The starting design is a 67-residue minibinder against a DUF1488 family protein from Rhodobacterales.

Target sequence: MDVLGKTKDGAAYRVAIGLDGKPPVELWVSDALLSSEYGRDARVSHTEAYEWIAANQHALADAARVLANGKTPRAPYDGLALAEES

Starting design: SNISEETYQAYRERYPFMIKQIVRQLMKQGLYTKEQVREFLKDFELSEEELRILVEVILRALKEAQQ

Here is the predicted structure of the unmutated complex.
């Protein structure tokens, strides 16, 4: 799991997630999701974002597998998206 | 170059999973020097002061993980 930086519009963190036997996927973790998880109205810091992403990396990998199969993960991961999926 | 025990413990309490993950990645890649750790962390977009502190936190955590 690697945090690649932010999306072009600055609204989400780009997270590279390895999937067994498959190329890594890019998962977008929005600032809105992170603010909600921390109980805030404002954006979280990069350090706080990384901490949450690292703490949740196995759940994020599971969510990425669900999204790759064309399904929606359960809350609170239902707002996650894969980068190249139109 | 050094950080207080209070600062170190505060980071350990606030960012335990980030520290654990960074230390694991550094050890996996064989990165142990101050300059190597700084280079690894440059993508975090931290202020110079935040970067300086985090580098020292990670260096200490890295030494403890090797014991």
């Amino acid at each position: 799991m690697d945090v690649l930086g932010k999306t072009k519009d600055g609204a989400a963190y780009r997270v590279a997630i390895g999937l067994d036997g498959k190329p890594p996927v890019e998962l977008w973790v929005s600032d809105a999701l992170l603010s909600s998880e921390y109980g805030r109205d404002a954006r979280v810091s990069h350090t706080e974002a990384y901490e949450w992403i690292a703490a949740n990396q196995h759940a994020l990998a599971d969510a990425a597998r669900v999204l790759a199969n064309g399904k929606t993960p359960r809350a609170p991961y239902d707002g996650l998206a894969l980068a190249e999926e139109s | 170059s050094n950080i207080s025990e209070e600062t170190y413990q505060a980071y350990r309490e606030r960012y335990p999973f980030m520290i654990k993950q960074i230390v694991r990645q550094l050890m996996k890649q064989g990165l142990y020097t101050k300059e190597q750790v700084r280079e690894f962390l440059k993508d975090f977009e931290l202020s110079e002061e935040e970067l300086r502190i985090l580098v020292e936190v990670i260096l200490r955590a890295l030494k403890e993980a090797q014991q």

All structures and binding effects here are computed, not measured.

The binder's second helix supplies most of the interface. Its F17 lies against target E51, A54 and A55, while its M18, Q21 and I22 gather around target Y50, and its Q25 hydrogen-bonds to target D2. From the binder's loops, Y15 meets target T47 and E51, and F44 meets target Y50.

## Candidate 1: F44G

Problem: Is F44G good or bad for binding?

Solution: Very bad, by prediction. In this binder loop, phenylalanine rests against target Y50. Glycine has no side chain to offer, and the candidate finds no reliable placement, probably because that aromatic contact is gone. F44 stays.

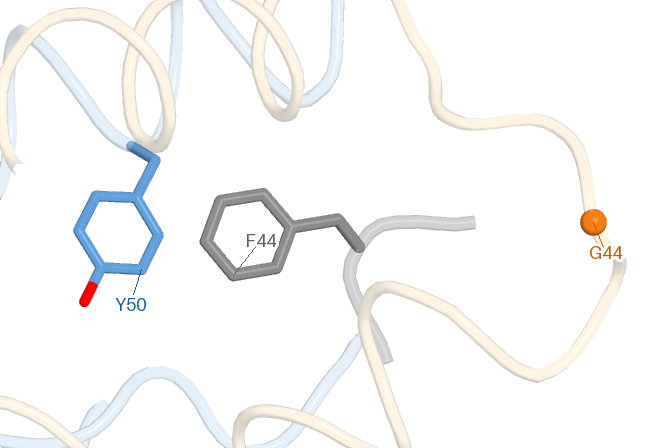
F44G overlaid on the earlier pose, with the old side chain gray, the new residue orange and target Y50 blue. The close-ups each come from a single predicted structure, whose polar contacts are dashed; only those that persist from model to model count as bonds in the text.

## Candidate 2: R14M

Problem: Is the R14M version a better binder than the best design so far?

Solution: No, it is predicted to be poorer. Arginine, in the binder's first helix, only grazes target E51, yet with methionine the binding position becomes uncertain. Positive charge near that glutamate may matter.

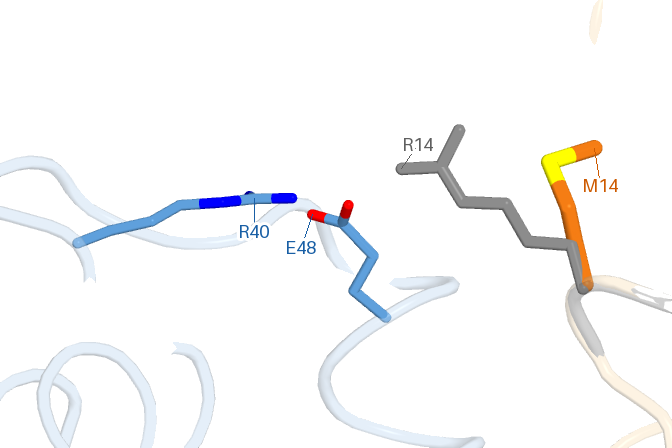
R14M overlaid on the earlier pose, with target R40 and E48.

## Candidate 3: K28R

Problem: Is K28R harmful or helpful to the complex?

Solution: Helpful, as computed, and it is carried forward. Lysine, in the binder's second helix, has no lasting contact, whereas arginine brushes target V3 and L4. Binder Y15 leaves target T47, but binder Q25 gains hydrogen bonds to target Y50 and the V3 backbone, so the benefit may be indirect.

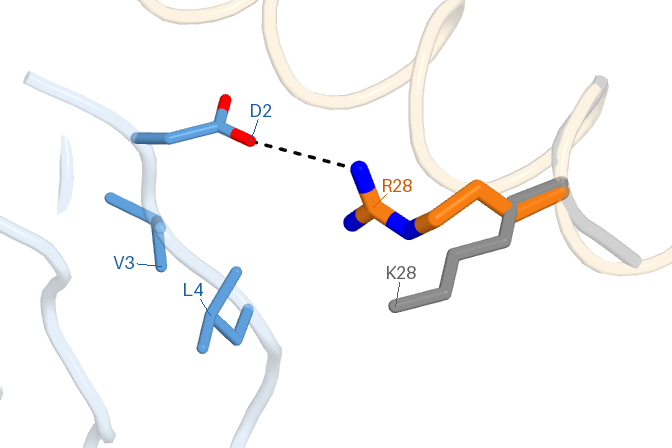
K28R in the new pose, with target D2, V3 and L4.

## Candidate 4: F44Y

Problem: How does the F44Y variant bind compared with the best design so far?

Solution: It is predicted to bind far more weakly. The binder's phenylalanine now lies against target H46 and Y50, while tyrosine yields no dependable pose. Its added hydroxyl may be hard to bury without a hydrogen-bonding partner.

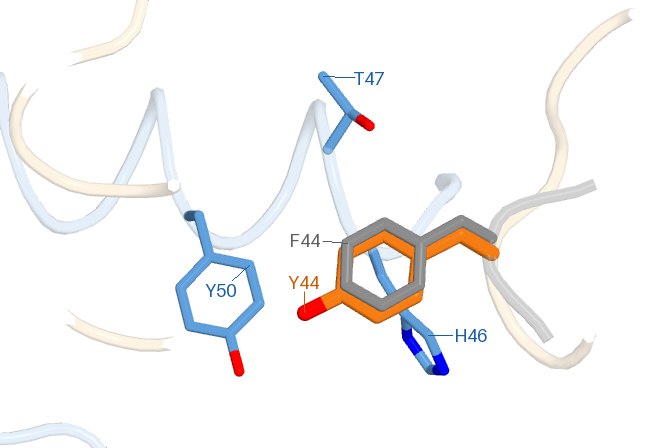
F44Y overlaid on the earlier pose, with target H46, T47 and Y50.

## Candidate 5: F17D

Problem: Is F17D good or bad for binding?

Solution: Bad, in the model. Binder F17 now covers target V3, Y50, I53, A54 and Q57. Aspartate touches target A54 and A55 and makes a backbone hydrogen bond with E51, but brings two negative charges close together. The binder shifts, and its Q21 loses target D2 and V3. Repulsion and lost hydrophobic contact probably both contribute.

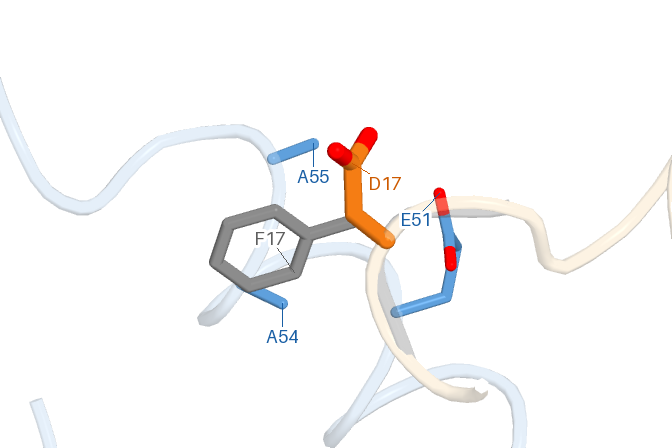
F17D in the new pose, with target E51, A54 and A55.

## Candidate 6: F44W

Problem: Does F44W make a better binder than the best design so far?

Solution: Yes, it is predicted to be better, and it joins K28R. Like phenylalanine, tryptophan sits against target H46 and Y50. Since the partners are unchanged, its broader ring system may simply cover them more fully.

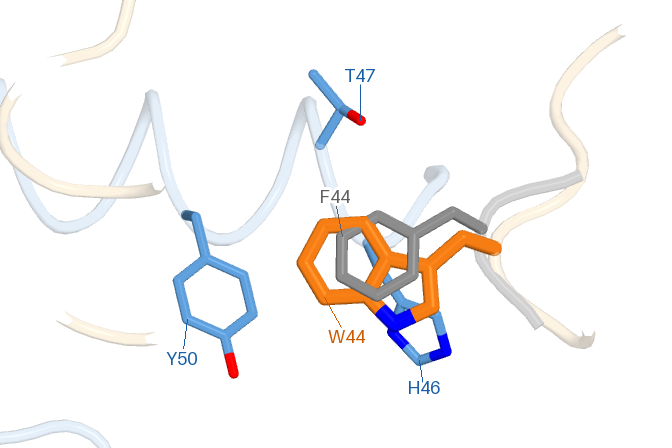
F44W with target H46, T47 and Y50.

## Candidate 7: F17Y

Problem: Is F17Y harmful or helpful to the complex?

Solution: Very harmful, by prediction. Tyrosine keeps most of phenylalanine's contacts, dropping target Q57 and hydrogen-bonding to the target M1 backbone. Binder Q21 trades its own M1 bond for one to target D2, and binder R28 loses a bond it now makes to the target V3 backbone. The hydroxyl seems to disrupt its neighbours' hydrogen bonding.

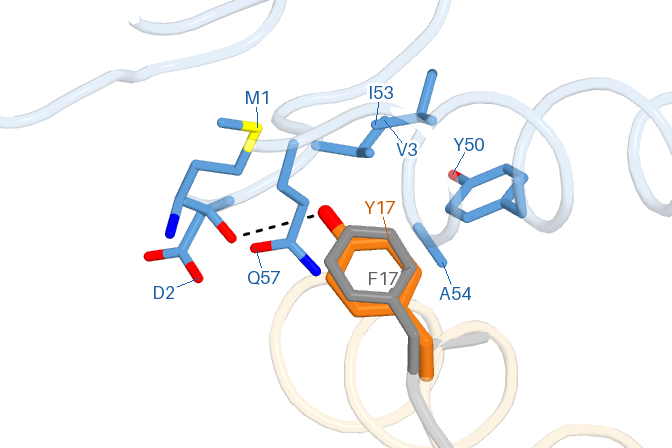
F17Y with target M1, V3, Y50, I53, A54 and Q57.

## Candidate 8: Q21F

Problem: How does Q21F compare with the best design so far?

Solution: Its computed binding is much weaker. From the binder's second helix, glutamine hydrogen-bonds to the backbone of target M1 and V3 and fits against D2, V3 and Y50. Phenylalanine is bulkier and cannot make those bonds, which may explain why no convincing pose emerges.

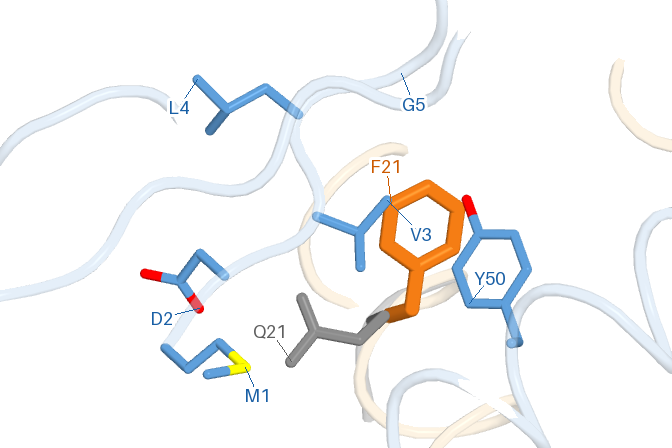
Q21F overlaid on the earlier pose, with target M1 through G5 and Y50.

## Candidate 9: Q25W

Problem: Is Q25W good or bad for binding?

Solution: Bad, as modelled. Binder Q25, a helical turn beyond Q21, hydrogen-bonds to target Y50 and the V3 backbone. Tryptophan leans on target L4 instead, and binder R28 also loses its bond to V3. The nonpolar contact apparently cannot repay those losses.

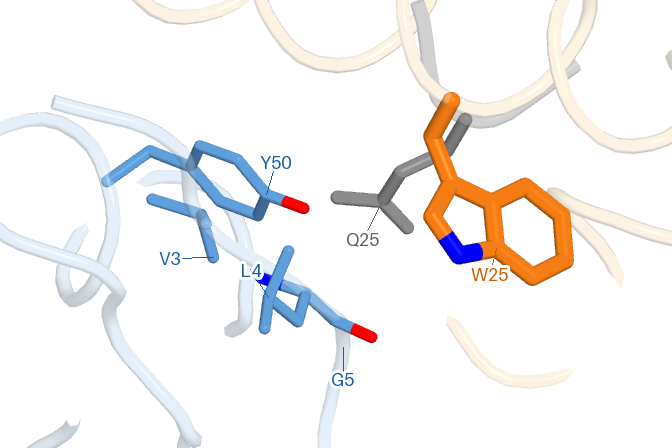
Q25W with target V3, L4, G5 and Y50.

## Candidate 10: L46H

Problem: Is the L46H version a better binder than the best design so far?

Solution: No, they are predicted to be on par, so leucine stays. This binder loop residue only skims target T47, and histidine makes no consistent contact. Binder W44 and E45 gain hydrogen bonds to target T47, while E45 loses its salt bridge to target R43, changes that may cancel out.

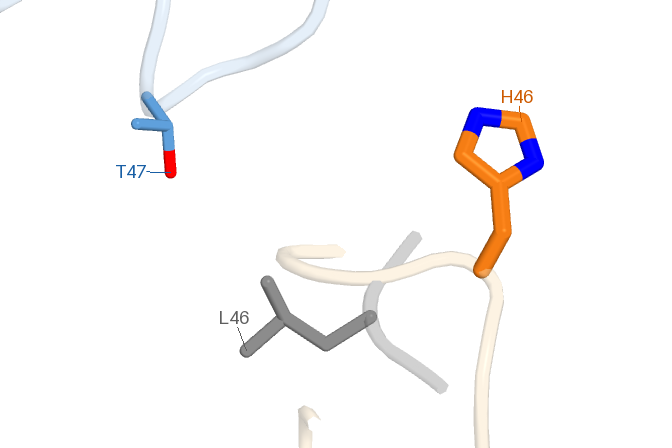
L46H with target T47.

## Candidate 11: Q25Y

Problem: Does Q25Y harm or help the complex?

Solution: It is expected to harm it. Glutamine's bonds to target V3 and Y50 give way to a glancing contact with target L4. Tyrosine can hydrogen-bond too, but its rigid ring probably holds the hydroxyl away from those partners.

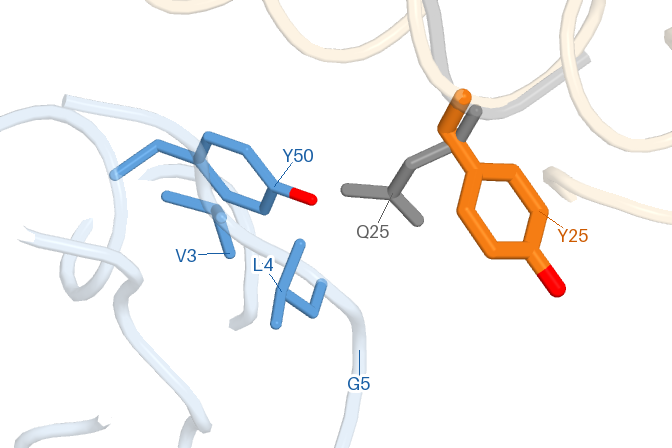
Q25Y with target V3, L4, G5 and Y50.

## Candidate 12: Q25L

Problem: How does the Q25L variant bind compared with the best design so far?

Solution: More weakly, by prediction. Leucine meets target L4 but forfeits glutamine's hydrogen bonds, and binder R28 loses its bond to target V3. Leucine is close to glutamine in size, which points to lost polarity more than bulk.

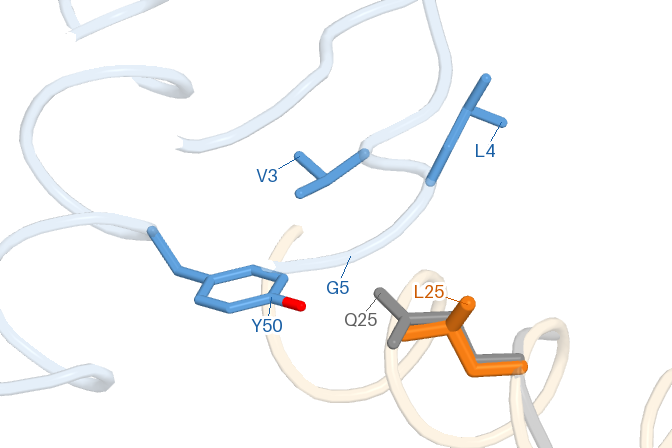
Q25L with target V3, L4, G5 and Y50.

## Candidate 13: R14H

Problem: Is R14H good or bad for binding?

Solution: Bad, as computed. In the best design so far, binder R14 forms a salt bridge with target E51. Histidine, shorter and mostly uncharged, hardly reaches it. Together with methionine's result, this suggests that a long, positive side chain suits the position.

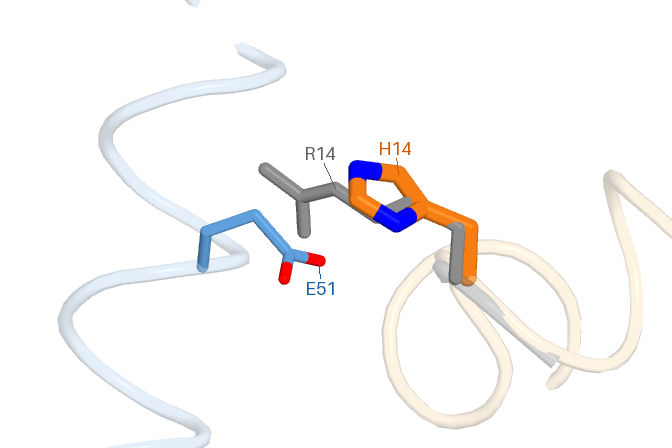
R14H with target E51.

## Candidate 14: Q21Y

Problem: Does Q21Y make a better binder than the best design so far?

Solution: No, it is predicted to be far poorer. Glutamine bonds to the backbone of target M1 and V3, whereas tyrosine, like phenylalanine, leaves the binder without a trustworthy placement. A ring probably fits badly here, with or without a hydroxyl.

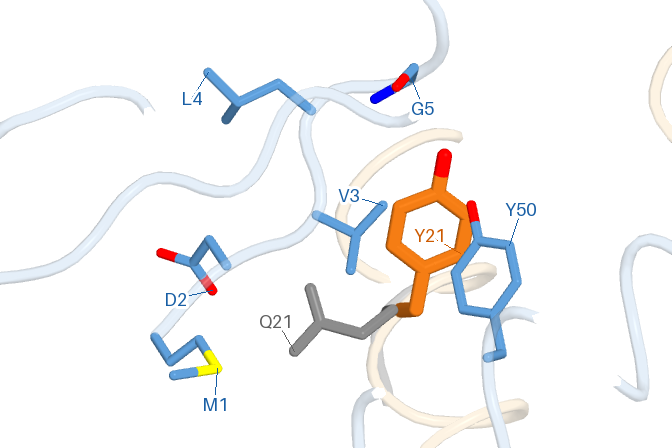
Q21Y overlaid on the earlier pose, with target M1 through G5 and Y50.

## Candidate 15: Y15K

Problem: Is Y15K harmful or helpful to the complex?

Solution: Harmful, in the model. The binder's loop tyrosine rests on target E51, and lysine forms a salt bridge there instead. However, binder R14 loses its own bridge to E51, and binder F17 leaves target Y50. The new charge pair seems merely to displace an existing one, at a cost in packing.

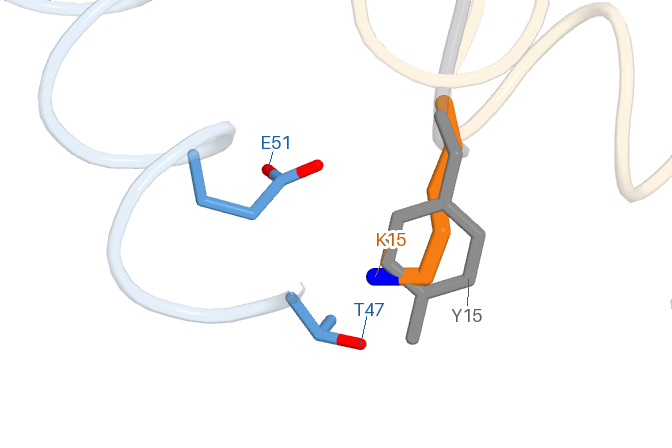
Y15K with target T47 and E51.

## Candidate 16: Q25I

Problem: How does Q25I compare with the best design so far?

Solution: It is expected to bind much more weakly. Isoleucine exchanges glutamine's hydrogen bonds for contact with target L4, and binder Q21 loses its bond to the target M1 backbone. Isoleucine branches close to the backbone, which is awkward in a helix and may explain why it costs more than leucine.

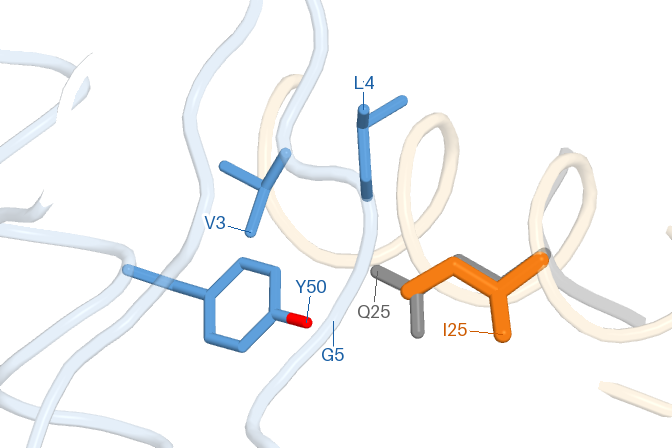
Q25I with target V3, L4, G5 and Y50.

## Candidate 17: E45W

Problem: Is E45W good or bad for binding?

Solution: Very bad, by prediction. The binder's loop glutamate forms a salt bridge with target R43. Tryptophan instead spreads over target R43, V44 and S45, and binder R28 loses its bond to target V3. Broader contact appears to be a poor substitute for these polar interactions.

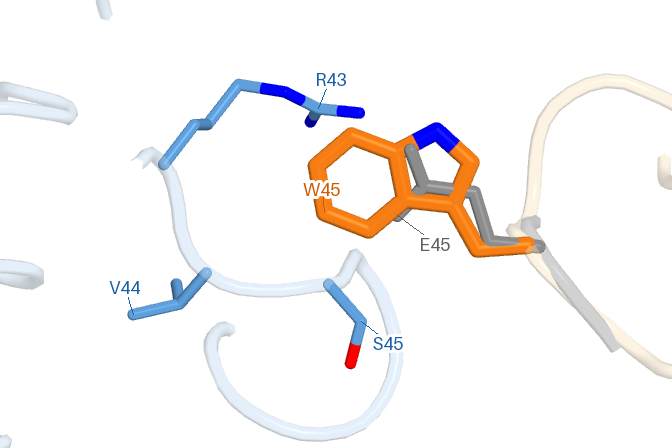
E45W with target R43, V44 and S45.

## Candidate 18: E45K

Problem: Is the E45K version a better binder than the best design so far?

Solution: No, its modelled binding is poorer. The salt bridge to target R43 disappears, and lysine finds no stable partner. Reversing the charge probably removes an attraction and may add repulsion.

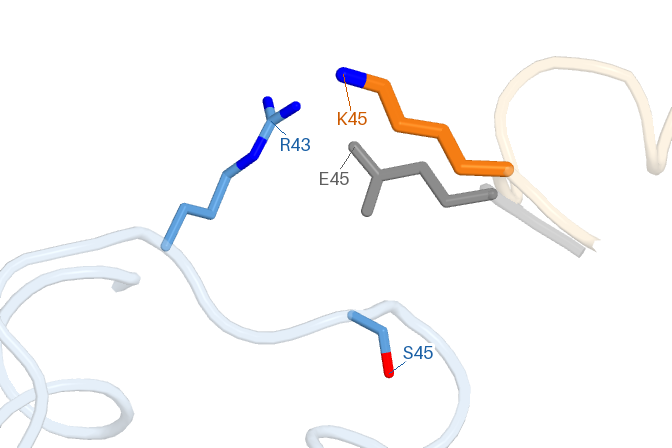
E45K with target R43 and S45.

## Candidate 19: W44I

Problem: Does W44I harm or help the complex?

Solution: It is predicted to harm it greatly. Isoleucine leaves tryptophan's partners, target H46 and Y50, for R43, and the binder shifts. New contacts form, including a salt bridge from binder R28 to target D2, but binder Q25 loses its bonds to target V3 and Y50. A flat aromatic side chain at binder position 44 may help keep the whole interface aligned.

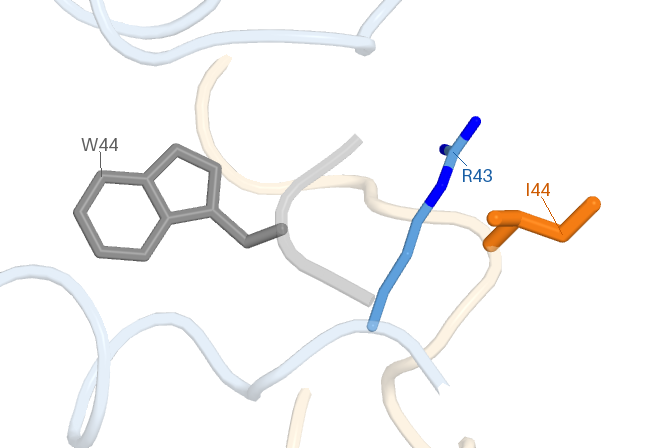
W44I in the new pose, with target R43.

## What this target wants

The best design overall carries K28R and F44W, and is predicted to bind far better than the starting design.

Final design: SNISEETYQAYRERYPFMIKQIVRQLMRQGLYTKEQVREFLKDWELSEEELRILVEVILRALKEAQQ

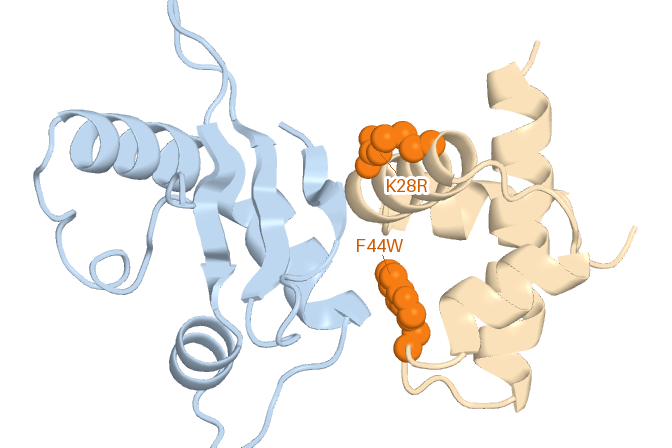
The final complex, with the target pale blue, the binder pale orange and the K28R and F44W side chains as orange spheres.

Around target Y50, the predictions favor largely nonpolar cover from binder F17, M18 and W44. Tryptophan does best among the residues tried at position 44. Tyrosine is worth avoiding at both 17 and 44, as are aspartate at 17 and glycine or isoleucine at 44.

Along target M1 to V3, they favor side chains that hydrogen-bond to the backbone: glutamine at binder positions 21 and 25, and arginine at 28, with binder R24 pairing with target D2. Aromatic replacements for either glutamine fare worse, as do aliphatic ones at 25.

Elsewhere they favor complementary charges, with binder R14 facing target E51 and binder E45 facing target R43. Giving up either pair, or adding a competing lysine at binder position 15, weakens predicted binding.